Trials of Paired Substitutions in a Minibinder Against a DUF2577 Domain-Containing Protein

The target is a DUF2577 domain-containing protein from Eubacteriales, and the binder is an 83-residue minibinder.

Target sequence: MFLPEIQLSIKNYLETIKLTDYVYGEITSLSPLRIKIDQKLELPDSVIILTSNVIEKKIIVGVEEITINEGLQINDKVILLRVEKGQKFIVLSKVV

Starting binder sequence: SLLAAFVRILQYKGDDPEEAKEDAEIVIEGLEDIIEALEDIIEDKDSARDRRLLEVFEIMLKEAEIMLEIIEEAIEAEEAANN

Computed backbone of the complex, before any changes:
């Protein structure tokens, strides 16, 4: 006995809303990358996944190199998405 | 899951761009549906937590759209190289 595809899709969306777990963090090191998400918890590079929103981007216009995104800097505040049962964290964006 | 597909497209390394494209399209469609559902929830009973989740999903949607563009450009480049 199978659920209708529409009911299964709606159930999946509601579960995604309920299970999405975000946290705030602060950049404490760049080489190696370290992000503090709690007063006593610092994430190592190995569990961090970066998005295009937080990666340095430069373009070449003629002979000039122009930075269009500076990337992460020490003390930047970020919002992270906890995924894979807390084993990985996605850096979604800088926040103010 | 949609979150698992999102992780996969973020970790795209150039292997199997057609599969990555399919993942990105699934993520985008799912996020659009989730955002619409969440907007209805907020309209019924507004909460700060749900508004923050909406922002999270909107950021994810923009990222997935960027990844789809990158993947599609890679597919076009491969097709041009094979011609």
């Amino acid at each position: 006995m199978f659920l209708p595809e529409i009911q299964l899709s709606i159930k999946n969306y509601l579960e995604t809303i309920k299970l999405t777990d975000y946290v705030y963090g602060e950049i404490t090191s760049l080489s190696p990358l370290r992000i503090k998400i709690d007063q006593k918890l610092e994430l190592p590079d190995s569990v961090i996944i970066l998005t295009s929103n937080v990666i340095e981007k430069k373009i070449i216009v003629g002979v000039e190199e122009i930075t269009i995104n500076e990337g992460l800097q020490i003390n930047d505040k970020v919002i992270l998405l906890r995924v894979e049962k807390g084993q990985k964290f996605i850096v979604l964006s800088k926040v103010v | 899951s949609l979150l698992a597909a999102f992780v996969r497209i973020l970790q795209y390394k150039g292997d199997d761009p057609e599969e990555a494209k399919e993942d990105a399209e699934i993520v985008i469609e799912g996020l659009e549906d989730i955002i619409e559902a969440l907007e209805d929830i907020i309209e019924d009973k507004d909460s700060a937590r749900d508004r923050r989740l909406l922002e999270v999903f909107e950021i994810m949607l923009k990222e997935a759209e960027i990844m789809l563009e990158i993947i599609e450009e890679a597919i076009e480049a491969e097709e041009a190289a094979n011609n």

All structures and binding outcomes below are computed predictions; none has been measured.

Trial 1. What happens when two greasy binder residues change at once, F6H in helix 1 and I34F in helix 2? In the starting design, F6 rests against target I90 and L92, while I34 sits among target Y13, T16 and I17.

Result: The pair is expected to hurt badly, and the starting design remains the incumbent. The model finds no trustworthy placement for either new side chain. A likely factor is that histidine is more polar than phenylalanine and suits I90 and L92 less well, but the two substitutions are not separated.

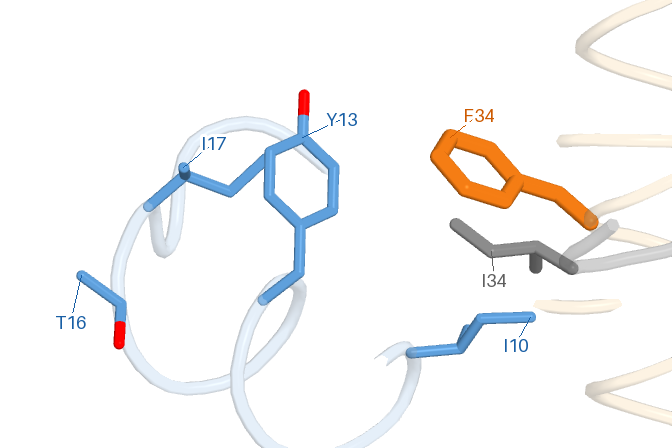
Close-up of I34F near target residues Y13, T16 and I17, with the old side chain gray, the new one orange and the target's residues blue. Dashes in these pictures mark polar contacts in a single prediction; the description keeps to bonds found in a majority of the models.

Trial 2. Can helix 3 of the binder trade charge for grease, with R52M and V56I together? R52 lies along target Y22 and Y24 and hydrogen-bonds to Y24. V56 touches target Y22 and L92.

Result: Predicted affinity increases, and both substitutions are carried forward in a new incumbent. M52 keeps Y22 but gives up the hydrogen bond to Y24. I56 reaches Y22, I79, L81 and L92, and nearby R49 now hydrogen-bonds to the backbone of target I17 and K18. The larger isoleucine probably covers more of the target's hydrophobic surface, though the pair shares the credit.

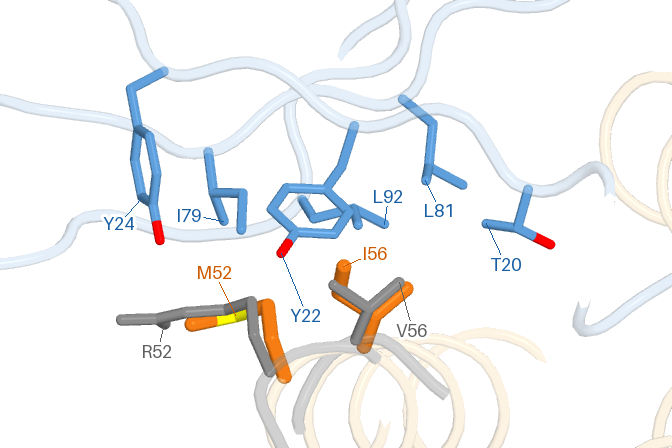
Close-up of V56I and R52M with target residues Y22, Y24, I79, L81 and L92.

Trial 3. What if the charge at binder position 49 is reversed with R49E, alongside I59L, both in helix 3? The R49 side chain hydrogen-bonds to the backbone of target I17, K18 and T20, and I59 leans on target L92.

Result: The modelled interaction gets weaker, so the incumbent stays. E49 holds no lasting contact with the target, L59 meets S93 instead of L92, and the binder shifts, with D33 losing target Y13. Glutamate cannot donate hydrogen bonds as arginine does, which plausibly explains the lost backbone contacts.

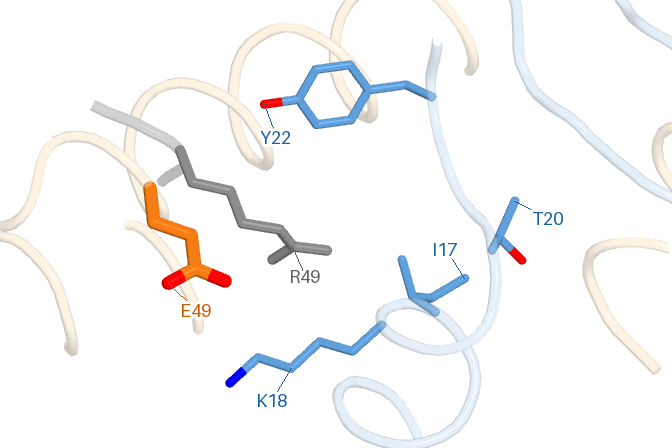
Close-up of R49E with target residues I17, K18, T20 and Y22.

Trial 4. How does helix 3 of the binder respond to F57Q and E63K? F57 is nestled among target T16, I17 and T20. E63 touches target T51 and S52, and hydrogen-bonds to both the side chain and the backbone of S52.

Result: This pair is expected to hurt severely, and the incumbent is unchanged. Neither new residue is placed with confidence, so there are no new contacts to interpret. Both changes alter chemistry sharply, one replacing an aromatic ring with a polar amide and the other turning a negative charge positive; either could contribute.

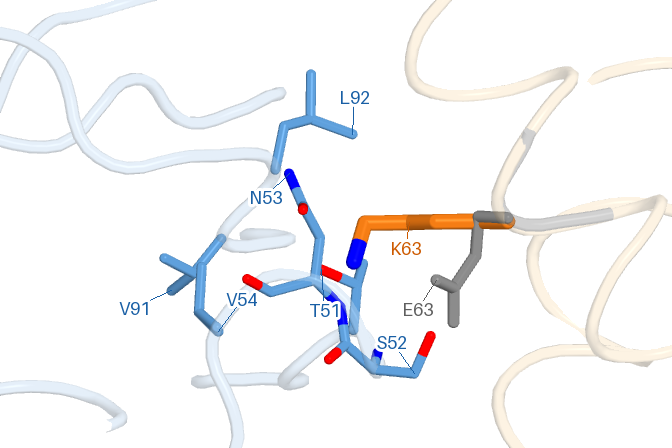
Close-up of E63K, laid onto the earlier design's pose, with target residues T51, S52 and N53.

Trial 5. Does an aromatic residue have a use at binder position 55? E55Y is tried with I59L, both in helix 3. E55 has no lasting contact with the target, and I59 sits against target L92.

Result: The modelled interaction gets stronger, and both substitutions join the incumbent. Y55 hydrogen-bonds to target S93, while L59 touches both L92 and S93. Tyrosine offers a ring and a hydroxyl where glutamate was idle, a probable benefit. I59L also appeared in the weaker trial 3, so its own effect remains unsettled.

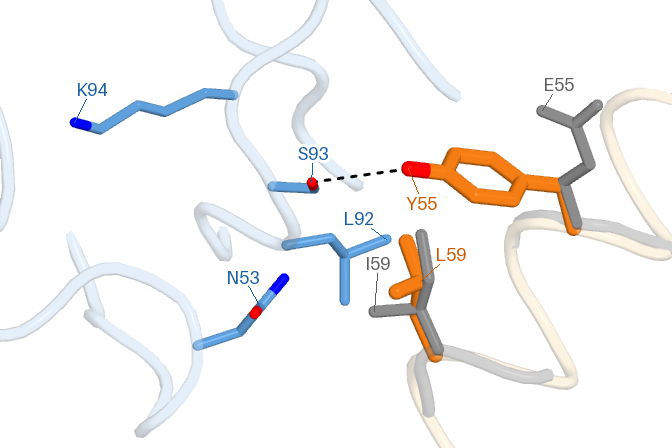
Close-up of I59L and E55Y with target residues N53, L92, S93 and K94.

Trial 6. What do two changes among hydrophobic residues do, L3I in helix 1 and M52V in helix 3? Binder L3 only grazes target T20, whereas M52 lies against target Y22 and I79.

Result: Predicted affinity increases again, and both substitutions are kept in the new incumbent. I3 now meets target V83. V52 holds on to Y22 but loses I79, so contacts at position 52 alone would not foretell a gain. The new hydrophobic contact at V83 may help, but the trial cannot assign credit.

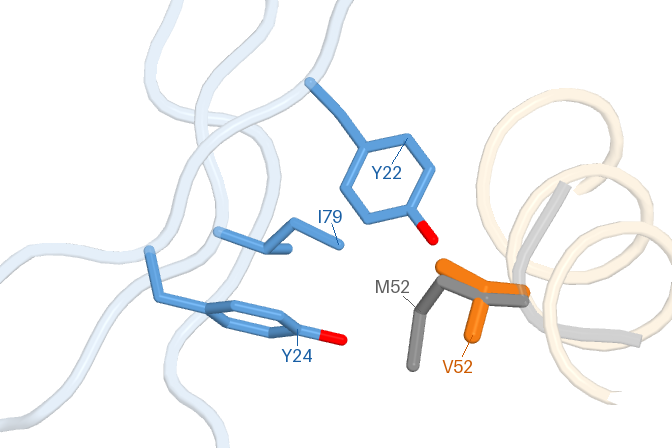
Close-up of M52V with target residues Y22, Y24 and I79.

Trial 7. Can binder helix 3 accept a smaller residue and a proline, as F57V and E63P? F57 fills a place beside target T16, I17 and T20. E63 contacts target T51 and S52, with hydrogen bonds to the S52 side chain and backbone.

Result: The pair is expected to hurt, and neither substitution is adopted. V57 has only a faint contact with target L19. P63 touches T51 and N53 but loses the S52 hydrogen bonds. The binder shifts, breaking the contact between D33 and target Y13. Proline has no acidic side chain to replace glutamate's bonds, and valine is much smaller than phenylalanine.

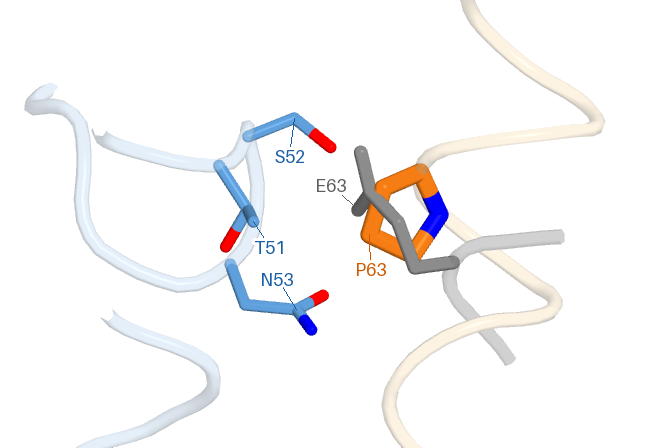
Close-up of E63P with target residues T51, S52 and N53.

Trial 8. Is there room for more bulk on binder helix 1, with V7I and L10F? V7 rests on target V83, and L10 is surrounded by target I49, T51 and I90.

Result: Predicted affinity decreases sharply, leaving the incumbent in place. I7 keeps V83 and adds I90, but F10 retains only T51. Binder I66 also loses target S52. The phenylalanine ring may be too bulky to take leucine's place, although V7I could contribute to the loss.

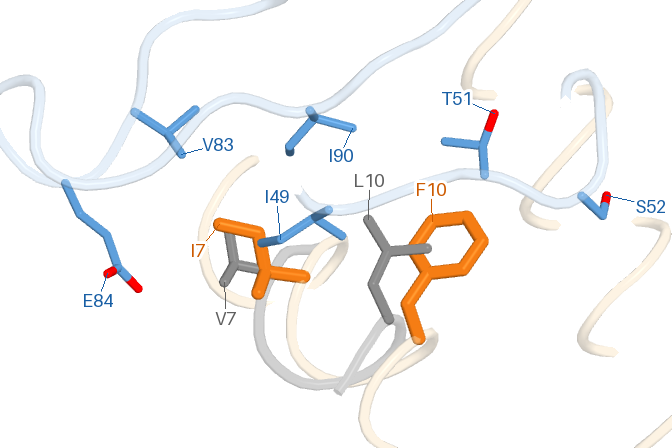
Close-up of V7I and L10F with target residues I49, T51, V83 and I90.

Trial 9. Do milder replacements fare differently at two contact positions, L10M in helix 1 and R49Q in helix 3? Binder L10 touches target I49, T51 and I90. The R49 side chain hydrogen-bonds to the backbone of target I17, K18 and T20.

Result: The modelled interaction gets weaker, and the incumbent stands. M10 keeps I49 and I90 but not T51, while Q49 has no lasting contact. Elsewhere, Q11 gains a hydrogen bond to target E84, yet I3 loses V83 and I34 loses I17. Glutamine is shorter than arginine and uncharged, which may be why the backbone bonds disappear.

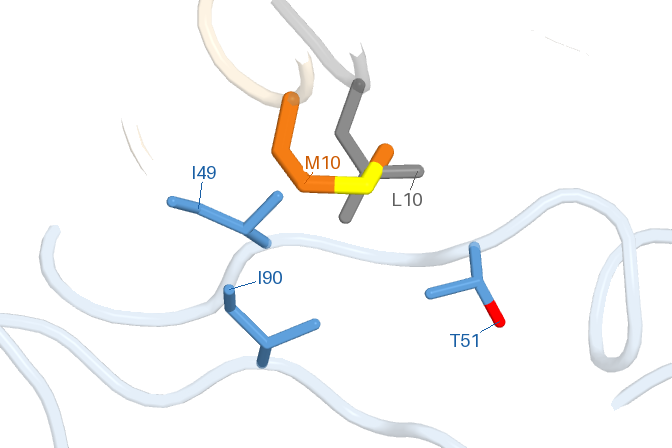
Close-up of L10M with target residues I49, T51 and I90.

Trial 10. What follows when two acidic residues of binder helix 3 are removed, by D50V and E63S? D50 has only a marginal contact with target I17. E63 touches target T51 and S52 and hydrogen-bonds to the side chain and backbone of S52.

Result: A large loss is expected, and both substitutions are dropped. V50 makes no lasting contact, and S63 keeps T51 but not S52. The backbone of L59 gains a hydrogen bond to target N53, while R49 loses all its bonds to the target backbone. Serine is shorter than glutamate and uncharged, a plausible reason for losing S52.

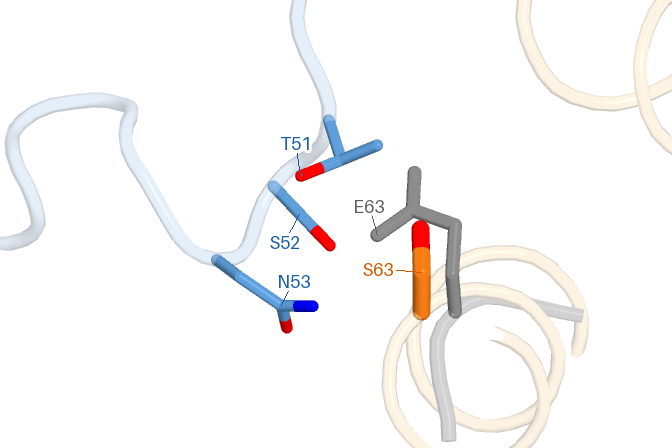
Close-up of E63S with target residues T51, S52 and N53.

Trial 11. How much do size and shape matter in the binder's hydrophobic contacts? F6L in helix 1 is paired with I56V in helix 3. F6 sits on target I90, and I56 spans target Y22, I79, L81 and L92.

Result: Predicted affinity drops a long way, and the incumbent is retained. L6 has only a slight contact with I90, and V56 keeps Y22 and L92 but loses I79 and L81. L10 also loses target T51, and D33 loses Y13. Both new side chains are smaller, which probably leaves hydrophobic surface less well covered.

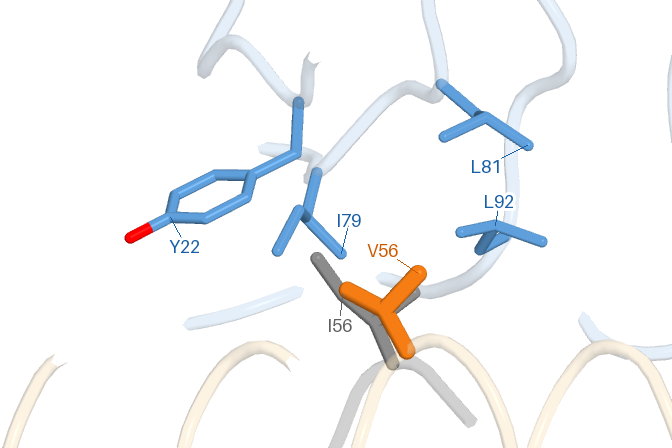
Close-up of I56V with target residues Y22, I79, L81 and L92.

Trial 12. Can binder helix 3 exchange a charge for a ring at one position and grease for an amide at another, through R49F and V52Q? The R49 side chain hydrogen-bonds to the backbone of target I17, K18 and T20, and V52 lies on target Y22.

Result: The modelled interaction becomes much weaker, so neither substitution is carried forward. F49 touches only K18. Q52 keeps Y22 and gains a hydrogen bond to Y24, but D33 loses Y13. Phenylalanine's side chain cannot hydrogen-bond to the backbone as arginine's does, a likely cost that the new bond at Y24 does not offset.

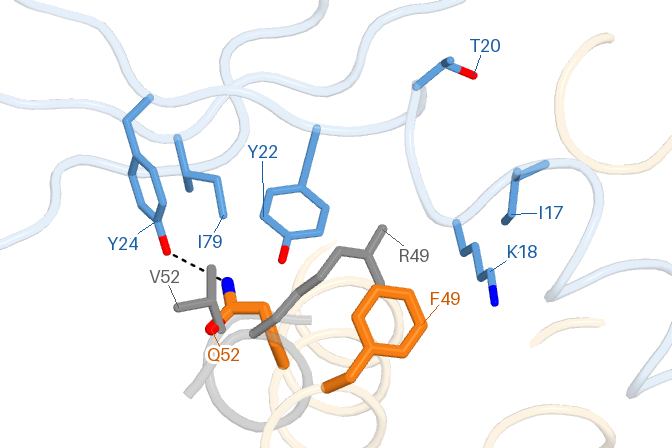
Close-up of R49F and V52Q with target residues I17, K18, T20, Y22 and Y24.

Trial 13. What happens when L10A trims helix 1 and L53D puts a charge on helix 3? Binder L10 contacts target I49, T51 and I90, and L53 is set against target I17, T20 and Y22.

Result: The pair is expected to hurt greatly, and the incumbent remains. A10 has only weak contact with I49 and I90, and D53 keeps T20 alone. The binder shifts: I3, F6 and I34 find other target residues, while D33 loses Y13. A negative charge is poorly suited to a place beside isoleucine, and alanine is small, so either change may contribute.

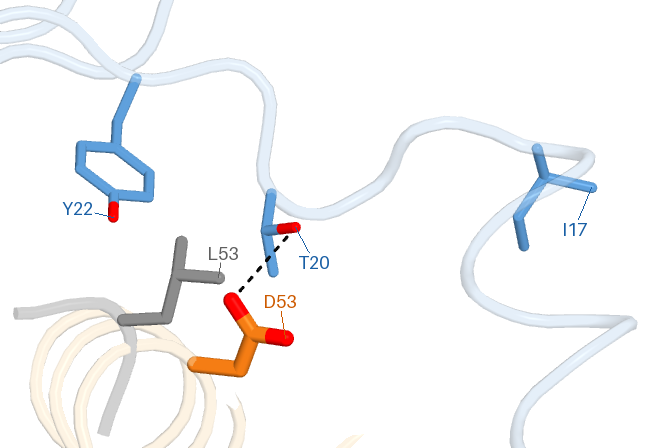
Close-up of L53D with target residues I17, T20 and Y22.

Trial 14. Can two neighboring contacts on binder helix 1 be altered together, as F6L and L10H? F6 rests on target I90, which L10 also touches, along with I49 and T51.

Result: Predicted affinity falls steeply, and the incumbent does not change. The model gives no dependable position for L6 or H10, so their contacts cannot be read. Histidine is more polar than leucine and probably fits less well beside I49 and I90.

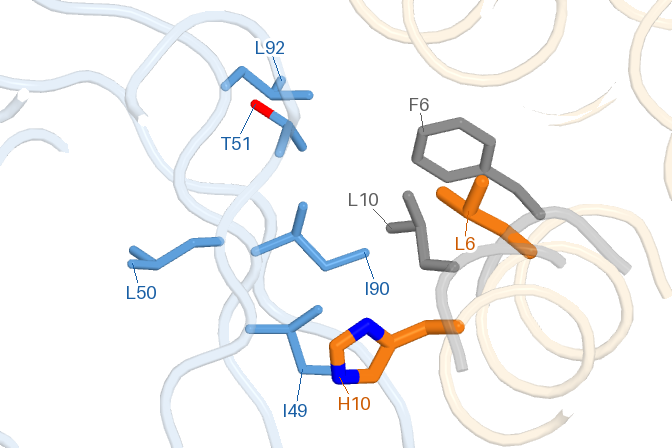
Close-up of L10H and F6L, laid onto the earlier design's pose, with target residues I49, T51, I90 and L92.

Trial 15. What if both of these binder phenylalanines become polar, with F6H in helix 1 and F57N in helix 3? F6 sits on target I90, and F57 touches target T16, I17 and T20.

Result: The modelled interaction is far weaker, and both substitutions are set aside. Neither new side chain is placed reliably. Asparagine is smaller and more polar than phenylalanine, so it probably cannot replace the ring's hydrophobic contact, but the separate costs are unknown.

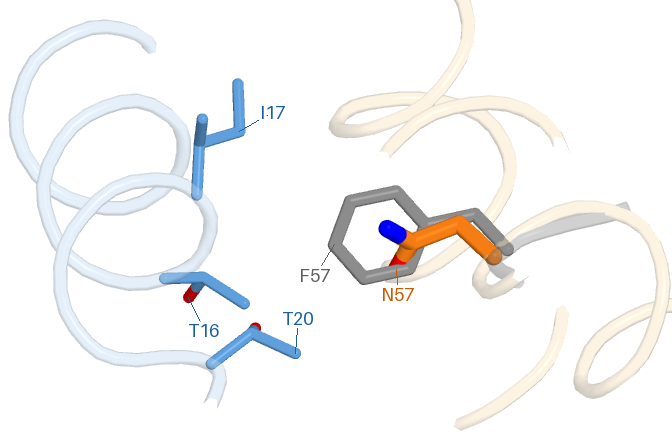
Close-up of F57N, laid onto the earlier design's pose, with target residues T16, I17 and T20.

Trial 16. Does keeping a ring at binder position 57 suffice? F57Y in helix 3 is paired with I41L in helix 2. F57 contacts target T16, I17 and T20, while I41 only skims target L14 and I17.

Result: The pair is expected to hurt, though less than the steepest losses above, and the incumbent stays. Y57 touches L19 instead of its former partners, and L41 moves to K11. D44 gains a hydrogen bond to target Q7, while D33 loses Y13. Tyrosine's added hydroxyl may be unwelcome in this largely hydrophobic spot.

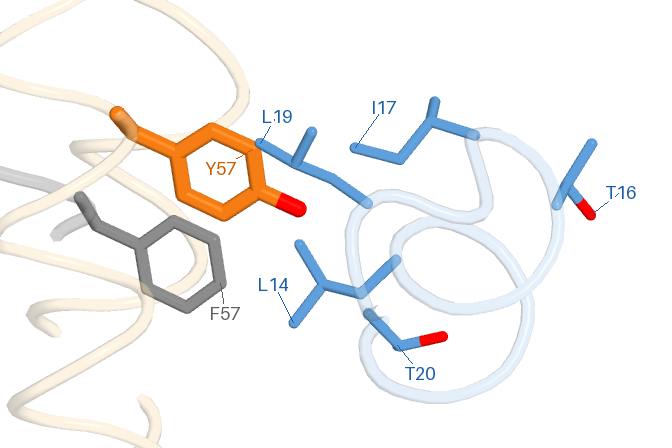
Close-up of F57Y with target residues L14, T16, I17, L19 and T20.

The overall best is the incumbent from trial 6, which carries L3I, R52V, E55Y, V56I and I59L relative to the start. Its predicted affinity is far better than the starting design's.

Final binder sequence: SLIAAFVRILQYKGDDPEEAKEDAEIVIEGLEDIIEALEDIIEDKDSARDRVLLYIFELMLKEAEIMLEIIEEAIEAEEAANN

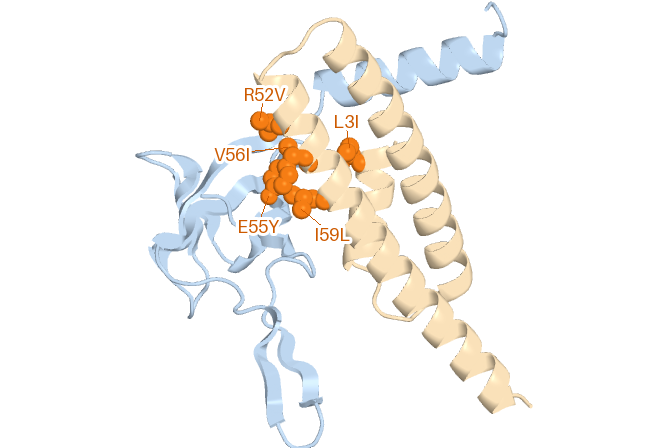
The whole final complex, with the target pale blue, the binder pale orange and the side chains that differ from the start shown as orange spheres.

What this target wants from a binder

The predictions favor a hydrophobic core with a few well-placed polar contacts. On helix 1, phenylalanine at 6 and leucine at 10 serve the target's I49, T51 and I90 region; every replacement tried at either position belongs to a losing pair. On helix 3, phenylalanine at 57 suits T16, I17 and T20. Glutamine, valine, asparagine and even tyrosine there all accompany losses. Leucine at 53 and isoleucine at 56 also look worth keeping, the latter because isoleucine came with a gain and the return to valine with a loss.

Position 52 appears to favor a modest hydrophobic residue beside Y22: methionine and then valine arrived with gains, while glutamine came with a large loss despite its hydrogen bond to Y24.

Polar side chains seem to pay where they have a definite partner. Arginine at 49 reaches the target backbone at I17, K18 and T20, glutamate at 63 holds S52, and tyrosine at 55 meets S93. Glutamate, glutamine and phenylalanine at 49 all lose those backbone bonds, and lysine, proline and serine at 63 all sit in losing pairs. The contact between D33 and target Y13 also vanishes in several weaker variants, although D33 itself was never changed.

What to avoid, then, is polarity or charge within the hydrophobic contacts, undersized or ill-fitting replacements there, and loss of the bonds at 49 and 63. Because substitutions were always made in pairs, these are preferences to test one at a time, not proven rules.